The target is nuclear transport factor 2 from Halieaceae.

Target sequence: MDYAKAAAAVQQYMDGLTGEDVSVIVDLYADDAQIEDPIGSDIVSGREAITQFYGGVLANIKGAELSGPIRVAANEVAFPFQITIGAGDAPMYMDIIDVFKFNDEGKVVLMRAFWGPENTRS

Starting binder sequence: GSDYEISDEAIEEFLRKNAPPDMELARAVQSSSGGKAYVMLVVQSKLNPNHIIIYIIDEDGNEHPELEFR

Backbone model:
Amino acid sequence: MDYAKAAAAVQQYMDGLTGEDVSVIVDLYADDAQIEDPIGSDIVSGREAITQFYGGVLANIKGAELSGPIRVAANEVAFPFQITIGAGDAPMYMDIIDVFKFNDEGKVVLMRAFWGPENTRS
Amino acid sequence: GSDYEISDEAIEEFLRKNAPPDMELARAVQSSSGGKAYVMLVVQSKLNPNHIIIYIIDEDGNEHPELEFR
């Protein structure tokens, strides 16, 4: 996977989360893609389920930004980021590592998200 | 409140009324803005630990939209 293409996909993800635009996020995914978020949860599979998943996420967050460098190996990118959660202007955050696995067309076929209760903070 | 924190008693009462009975509190994150207290409540199912709900409530008892992961 080309580093520049992976970085562009990650930035599109951050932009979609921050802009509350489900279509920007879903555009990253292959039609038959899968999400495991967090690791160990039920698999979200296919475009309709993924659209509903991000609709729920975007209703409840205020933004997202990378918290460190991305890592690209083979056809996968791992990246650390934080999402801003909350009501009003109260600072509340969730720290996450995601991994995208890409197909040969550069679409995400598997997304795995690493976080748990200890990764929430103010 | 003026104390910028939501009490343990208020948190317990909220979860008793609103959370599914298999949930337990895994983490509470206190925060404030504009002199108003907020708490993020991360609850986790005793039956399926990958089932997580995140509630946000303010000091007036108002609920904000929640996140749920199964």
């Amino acid at each position: 996977m080309d580093y520049a293409k992976a970085a562009a996909a990650v930035q599109q993800y951050m932009d979609g989360l921050t802009g509350e635009d489900v279509s920007v996020i879903v555009d990253l995914y292959a039609d038959d893609a899968q999400i495991e978020d967090p690791i160990g949860s039920d698999i979200v599979s296919g475009r309709e389920a993924i659209t509903q998943f991000y609709g729920g996420v975007l209703a409840n967050i205020k933004g997202a930004e990378l918290s460190g460098p991305i890592r690209v190996a083979a056809n996968e990118v791992a990246f650390p980021f934080q999402i801003t959660i909350g009501a009003g202007d109260a600072p509340m955050y969730m720290d996450i590592i995601d991994v995208f696995k890409f197909n040969d067309e550069g679409k995400v076929v598997l997304m795995r998200a690493f976080w748990g209760p200890e990764n929430t903070r103010s | 409140g003026s104390d910028y924190e939501i009490s343990d008693e208020a948190i317990e009462e909220f979860l008793r009324k609103n959370a599914p009975p298999d949930m337990e509190l895994a983490r509470a994150v206190q925060s404030s803005s504009g002199g108003k207290a907020y708490v993020m409540l991360v609850v986790q199912s005793k039956l399926n630990p990958n089932h997580i709900i995140i509630y946000i409530i303010d000091e007036d008892g108002n609920e904000h939209p929640e996140l749920e992961f199964r």

Every structure and binding outcome here is a computed prediction, not a measurement.

In the N48K/P65A variant, predicted recognition of the target improves over the starting binder. In a binder loop, N48 has no steady partner, while K48 forms a salt bridge with target D42. Position 65, in strand 4, only grazes target N60 as either residue. The new charge pair is the likelier cause, though neither swap is tested alone. This variant becomes the template.

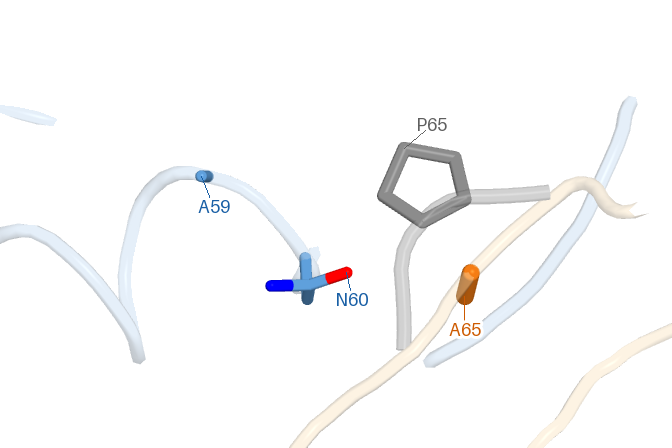
P65A beside target A59 and N60, with the old side chain gray, the new one orange and target residues blue. Throughout, dashed lines are the polar contacts of just the one model drawn; a bond that most other predictions lack is treated as absent in the text.

With N50R/I56V, predicted binding comes out stronger than for the template. Loop residue R50 keeps the asparagine's hydrogen bond to the target I39 backbone, adds another to the W115 backbone and lies along G40 and S41. In strand 3, the smaller V56 keeps target M92 but gives up I85 and G86. The arginine's reach may help, as may valine's fit. Both swaps carry forward.

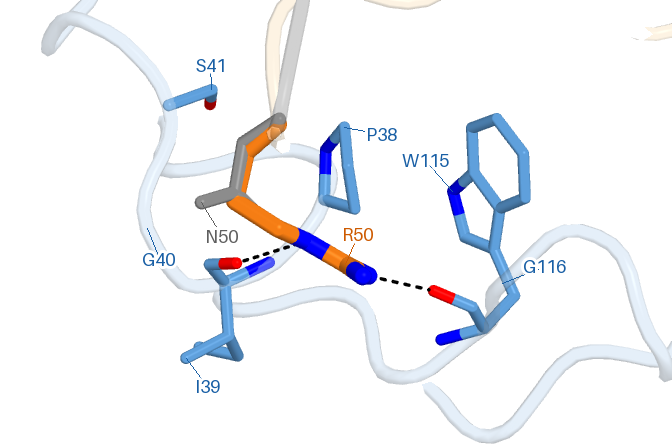
N50R near target I39, G40, S41 and W115.

R27N/R50A/L67M leaves the design a stronger binder in the prediction. In strand 1, N27 keeps the arginine's hydrogen bonds to target T120 and adds one to the P117 backbone. In strand 4, M67 trades target V57 for I61 while retaining N60 and I85. A50 still rests on target G40 and S41 without the arginine's hydrogen bonds, so these appear dispensable. All three swaps join the template.

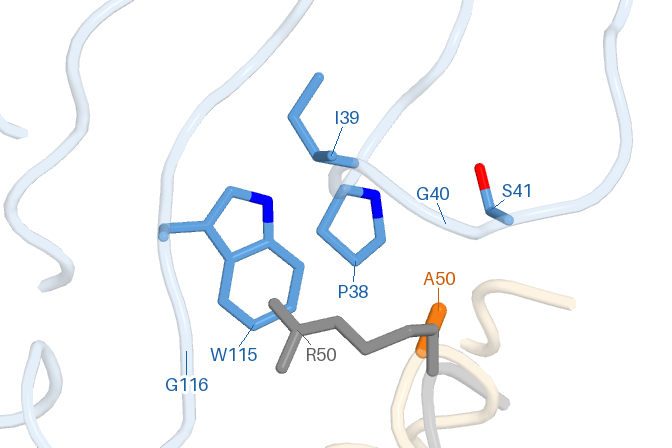
R50A beside the target loop from P38 to S41, and W115.

With S33T/Y38M/A50I, the binder's modelled hold on the target loosens sharply. T33, in strand 1, hydrogen-bonds to target D89 but leaves A90, and M38, in strand 2, loses the tyrosine's contact with target A87. I50 reaches target P38, yet the nearby binder K48 loses its salt bridge, perhaps because the branched side chain crowds the loop. The template stays.

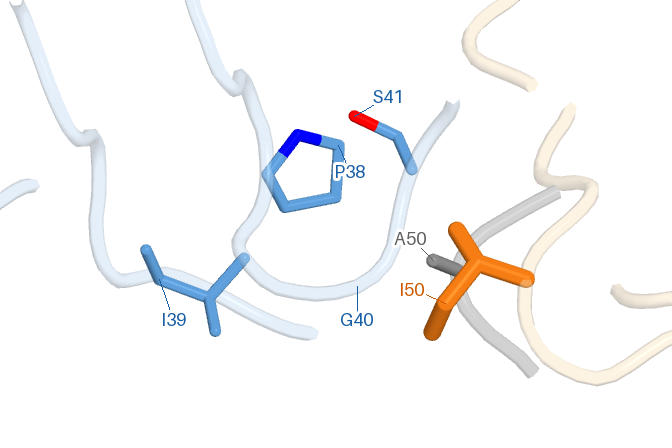
A50I against target P38, I39, G40 and S41.

Should N27S/V29D/M67I be made, recognition of the target is expected to deteriorate. The shorter S27 loses the hydrogen bond to the target T120 backbone. D29, in strand 1, bonds to T120 but drops the valine's contact with S122, placing a charge where a nonpolar group sat. I67 retains only target N60. Any of these could contribute, and none is kept.

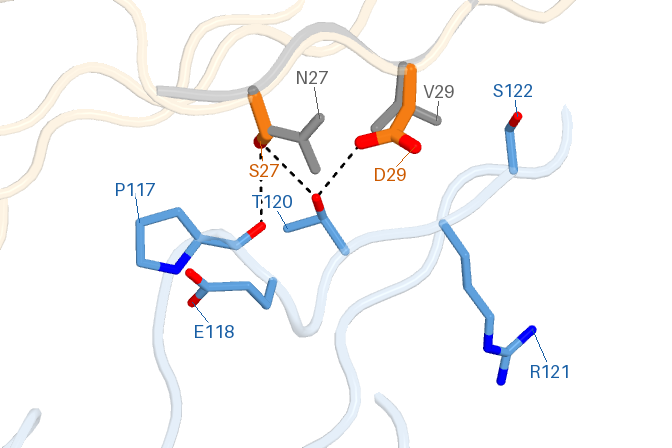
V29D and N27S near target P117, T120, R121 and S122.

In the A50S/V56Y variant, predicted recognition is poorer than in the template. S50 adds hydrogen bonds to the target G40 and S41 backbone, and Y56 reaches target I85 and G86 and bonds to the A90 backbone. However, binder S31 loses its bond to target P91, and binder Y38 leaves target A87. The bulky ring may be displacing its neighbours.

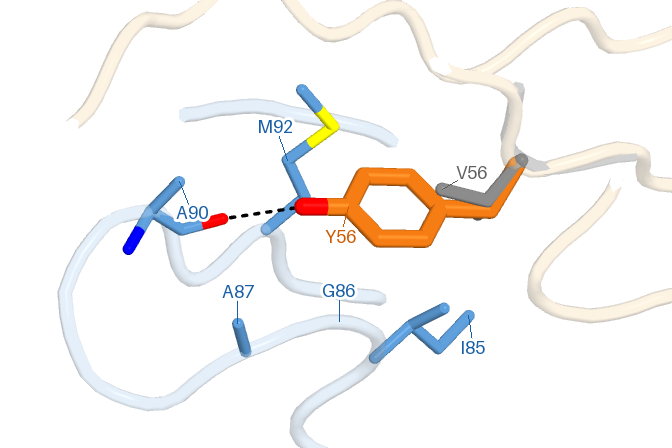
V56Y among target I85, G86, A87, A90 and M92.

With A26D/F69L, computed binding comes out weaker than for the template. In strand 4, L69 keeps the phenylalanine's partners P38, F53 and W115 on the target but loses D37, and probably fills this aromatic patch less well. In strand 1, D26 still meets target P117, now setting a charge against a nonpolar ring.

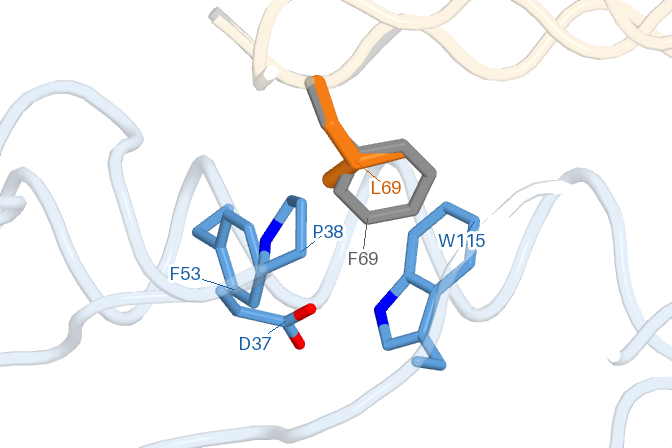
F69L with target D37, P38, F53 and W115.

A10V/S31A/S33D leaves the design about an equally good binder by prediction, so the template stays. Position 10, in the binder's helix, has no lasting target contact either way. In strand 1, A31 replaces the serine's hydrogen bond to the target P91 backbone with nonpolar contact. D33 leaves target A90 and sits near the like-charged D89. The contacts do not explain why this costs so little.

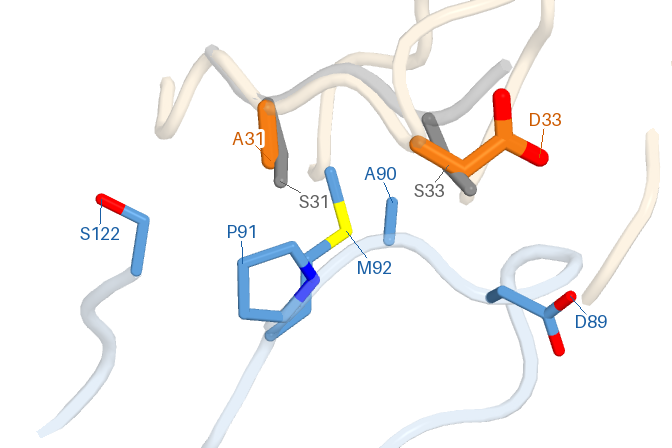
S31A and S33D beside target D89, A90, P91 and M92.

With S32H/V56I, the predicted hold on the target loosens. Position 32, in strand 1, only skims target A90 and P91 as either residue. I56 adds target G86 to M92, but binder E66 loses its backbone hydrogen bond to target N60, and binder M67 leaves target I61. The larger side chain may nudge strand 4 out of place.

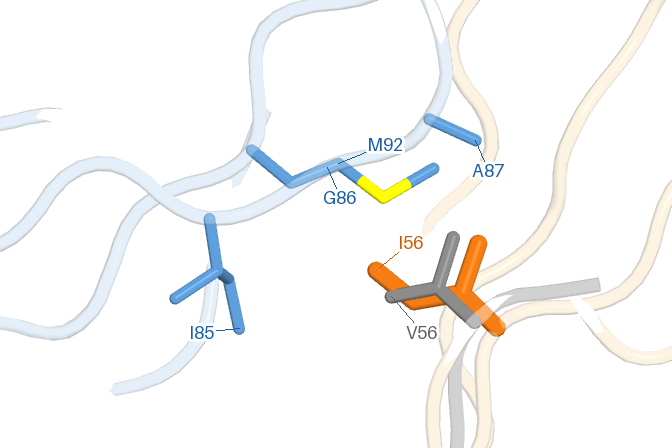
V56I near target I85, G86, A87 and M92.

Should S31V/V56I be made, recognition is predicted to deteriorate. V31 touches target A90 and M92 but has no hydroxyl for the P91 backbone. I56 reaches target I85 and G86, while binder M67 again loses target I61. Isoleucine now features in two weaker variants, which suggests valine fits better, although each carries a second swap.

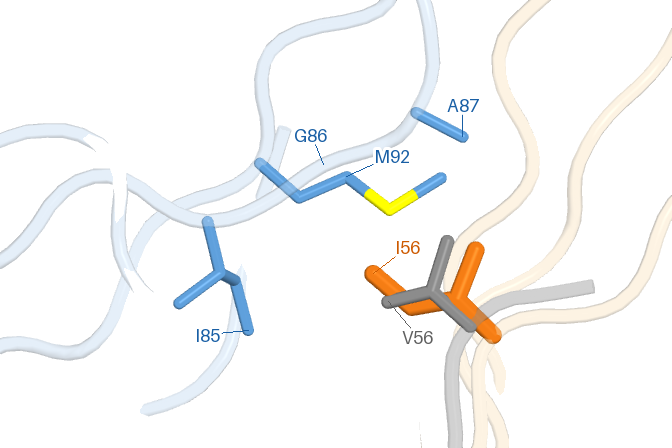
V56I facing target I85, G86, A87 and M92.

In the V29L/F69T variant, modelled recognition is poorer than in the template. L29 keeps target T120 and R121 but not S122, and binder N27 loses its bond to the T120 backbone. T69 retains target P38 and W115 while losing D37 and F53. A small polar side chain seems a poor substitute for the ring here.

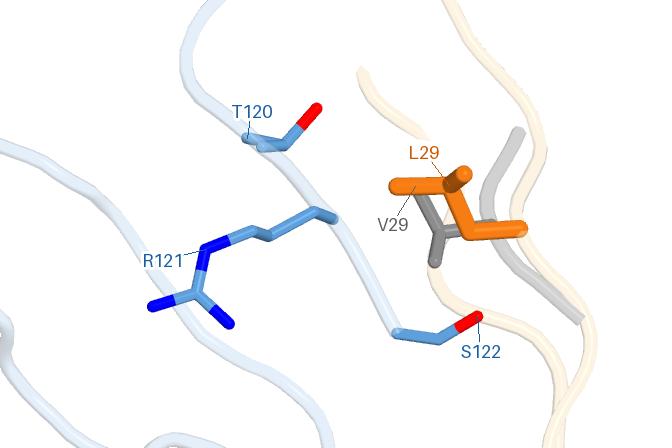
V29L beside target T120, R121 and S122.

With N27T/A50G/M67S, predicted binding comes out weaker than for the template. T27 stays against target P117 but makes none of the asparagine's hydrogen bonds. G50, lacking the methyl group, hardly meets the target's P38 to S41 loop. S67 hydrogen-bonds to target N60 but leaves I61 and I85. Each swap gives something up, so the cost cannot be assigned.

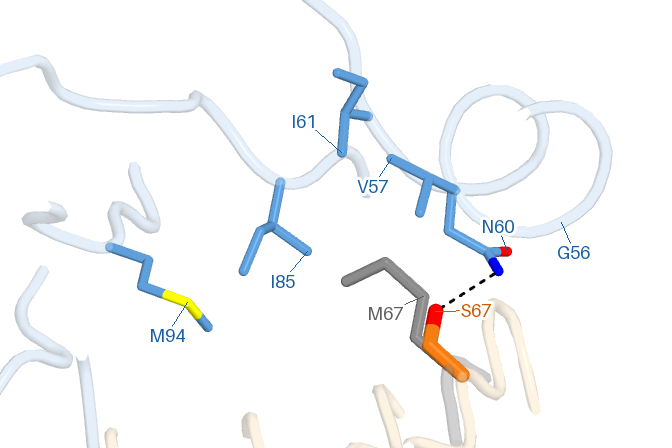
M67S near target V57, N60, I61 and I85.

S32W/S33Y/M67S leaves the design a weaker binder in the model. W32 gains no real purchase despite its size, and Y33 meets target D89 and A90 just as serine does. S67 again exchanges nonpolar contact for a hydrogen bond to target N60. That exchange, common to both weaker variants, is a plausible cause.

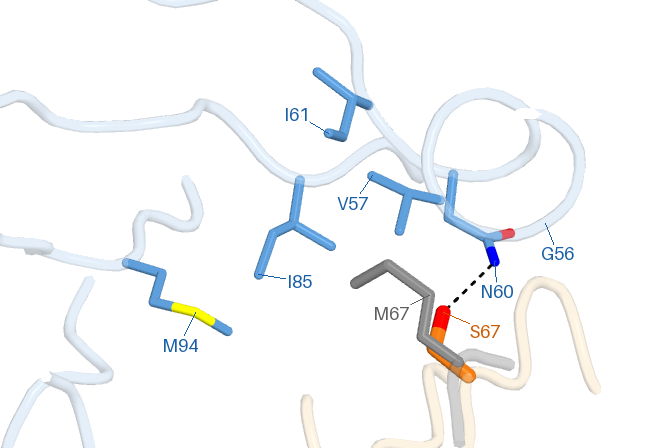
M67S with target N60, I61, I85 and M94.

With S32D/R70Y, the computed hold on the target loosens. D32 stays at the margin of target A90 and P91. At the binder's C-terminus, R70 only brushes target S41 and D42, while Y70 makes a backbone-to-backbone hydrogen bond with D42. Binder M40 loses target I85, and binder H64 loses target A87. Both swaps shift charge toward negative, which may disfavor this acidic site.

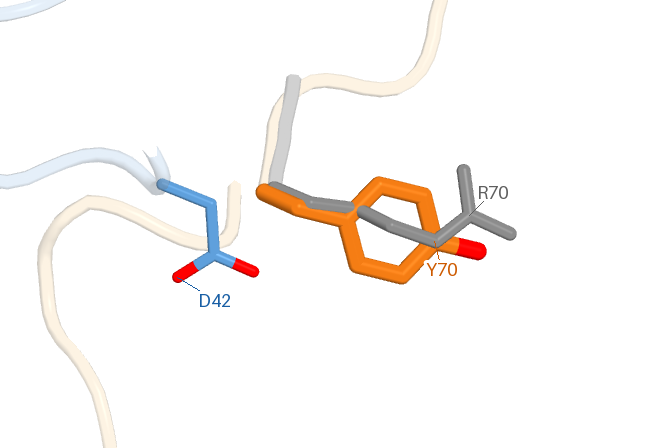
R70Y beside target D42.

Should Y38F/M67I be made, recognition is expected to continue essentially unaltered, and the template stays. F38 keeps target A87 and A90, suggesting that the ring matters more than the hydroxyl. I67 loses target I61 and I85 with little apparent penalty. Serine's poorer showing at 67 may therefore reflect its polarity or small size more than those particular contacts.

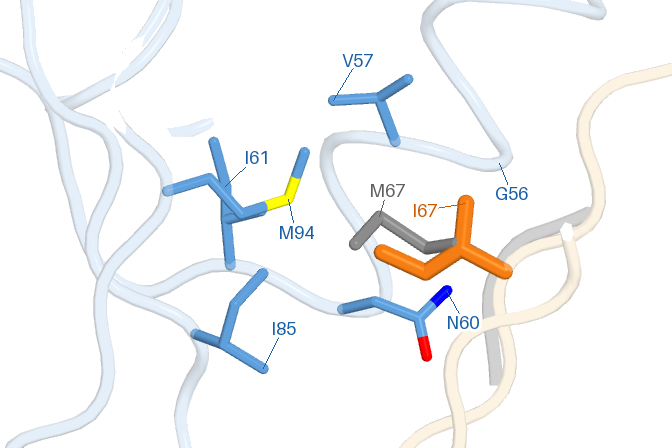
M67I near target V57, N60, I61 and I85.

In the V56T/R70L variant, predicted recognition is far poorer than in the template, and the binder shifts on the target. T56 resembles valine in shape but is polar, and loses target M92 with no steady replacement. L70 only grazes target D37, P38, S41 and F53. Binder S31 switches its hydrogen bond from target P91 to A90. Either the hydroxyl at 56 or the lost charge at 70 could drive the move.

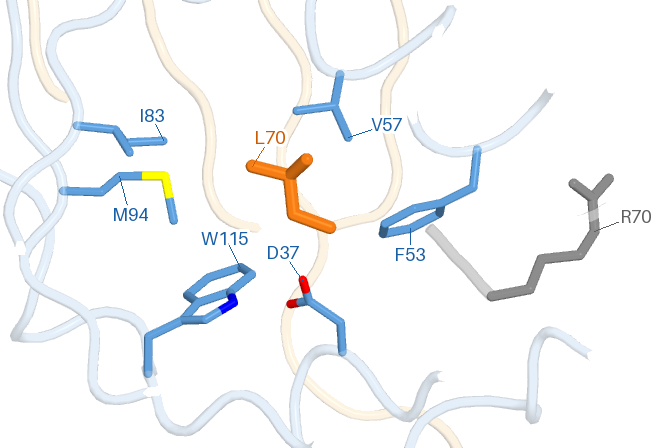
R70L near target D37, F53 and W115, with the old binder laid onto the new pose.

With S31P/Y38L, modelled binding comes out weaker than for the template. P31 touches target A90 and M92 but loses the bond to P91, and proline suits a strand poorly. L38 only skims target A87 and M92, where tyrosine rests on A87 and A90. Binder S33 and H64 also lose their hold on this target loop.

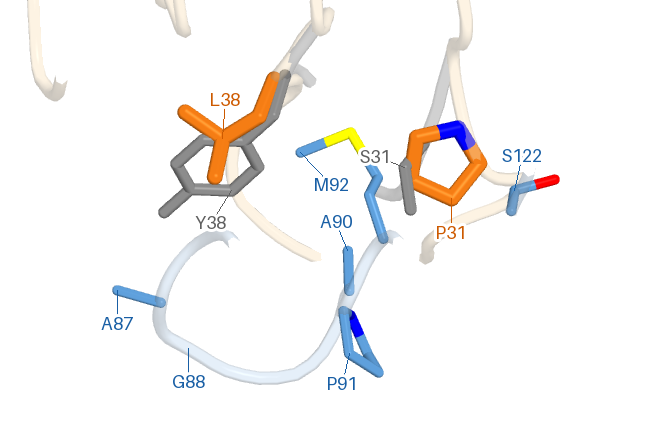
S31P and Y38L near target A87, A90, P91 and M92.

The best design is the template formed at the third variant, carrying R27N/N48K/N50A/I56V/P65A/L67M. It is predicted to bind far better than the start, with a confidently modelled interface.

Final binder sequence: GSDYEISDEAIEEFLRKNAPPDMELANAVQSSSGGKAYVMLVVQSKLKPAHIIIYVIDEDGNEHAEMEFR

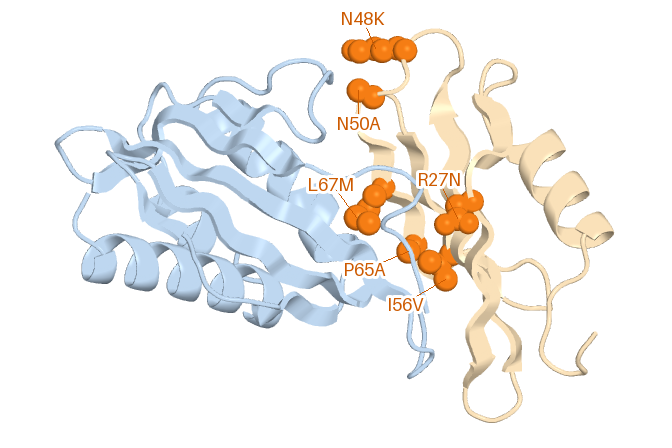
The final complex, with the target pale blue, the binder pale orange and side chains that differ from the start as orange spheres.

The predictions favor a largely nonpolar binder sheet with a few well-placed polar groups, though each preference is inferred from combined swaps. Binder F69 supplies a ring for target P38, F53 and W115, while I52 and I54 also cover W115. Binder M40 and a compact, nonpolar V56 meet target M92. Position 67 suits methionine or isoleucine beside target N60, and position 38 suits tyrosine or phenylalanine against target A87 and A90.

Along the target's P117 to S122 tail, the predictions favor N27 for hydrogen bonding, flanked by A26 and V29. At the target's G40 to D42 loop, they favor a small A50 and a positive K48. Small residues suit binder position 31.

They disfavor polar or larger side chains at 56, serine at 67, losing the ring at 38 or 69, and replacing R70. Extra hydrogen bonds do not ensure a better prediction, especially when existing contacts are lost alongside them.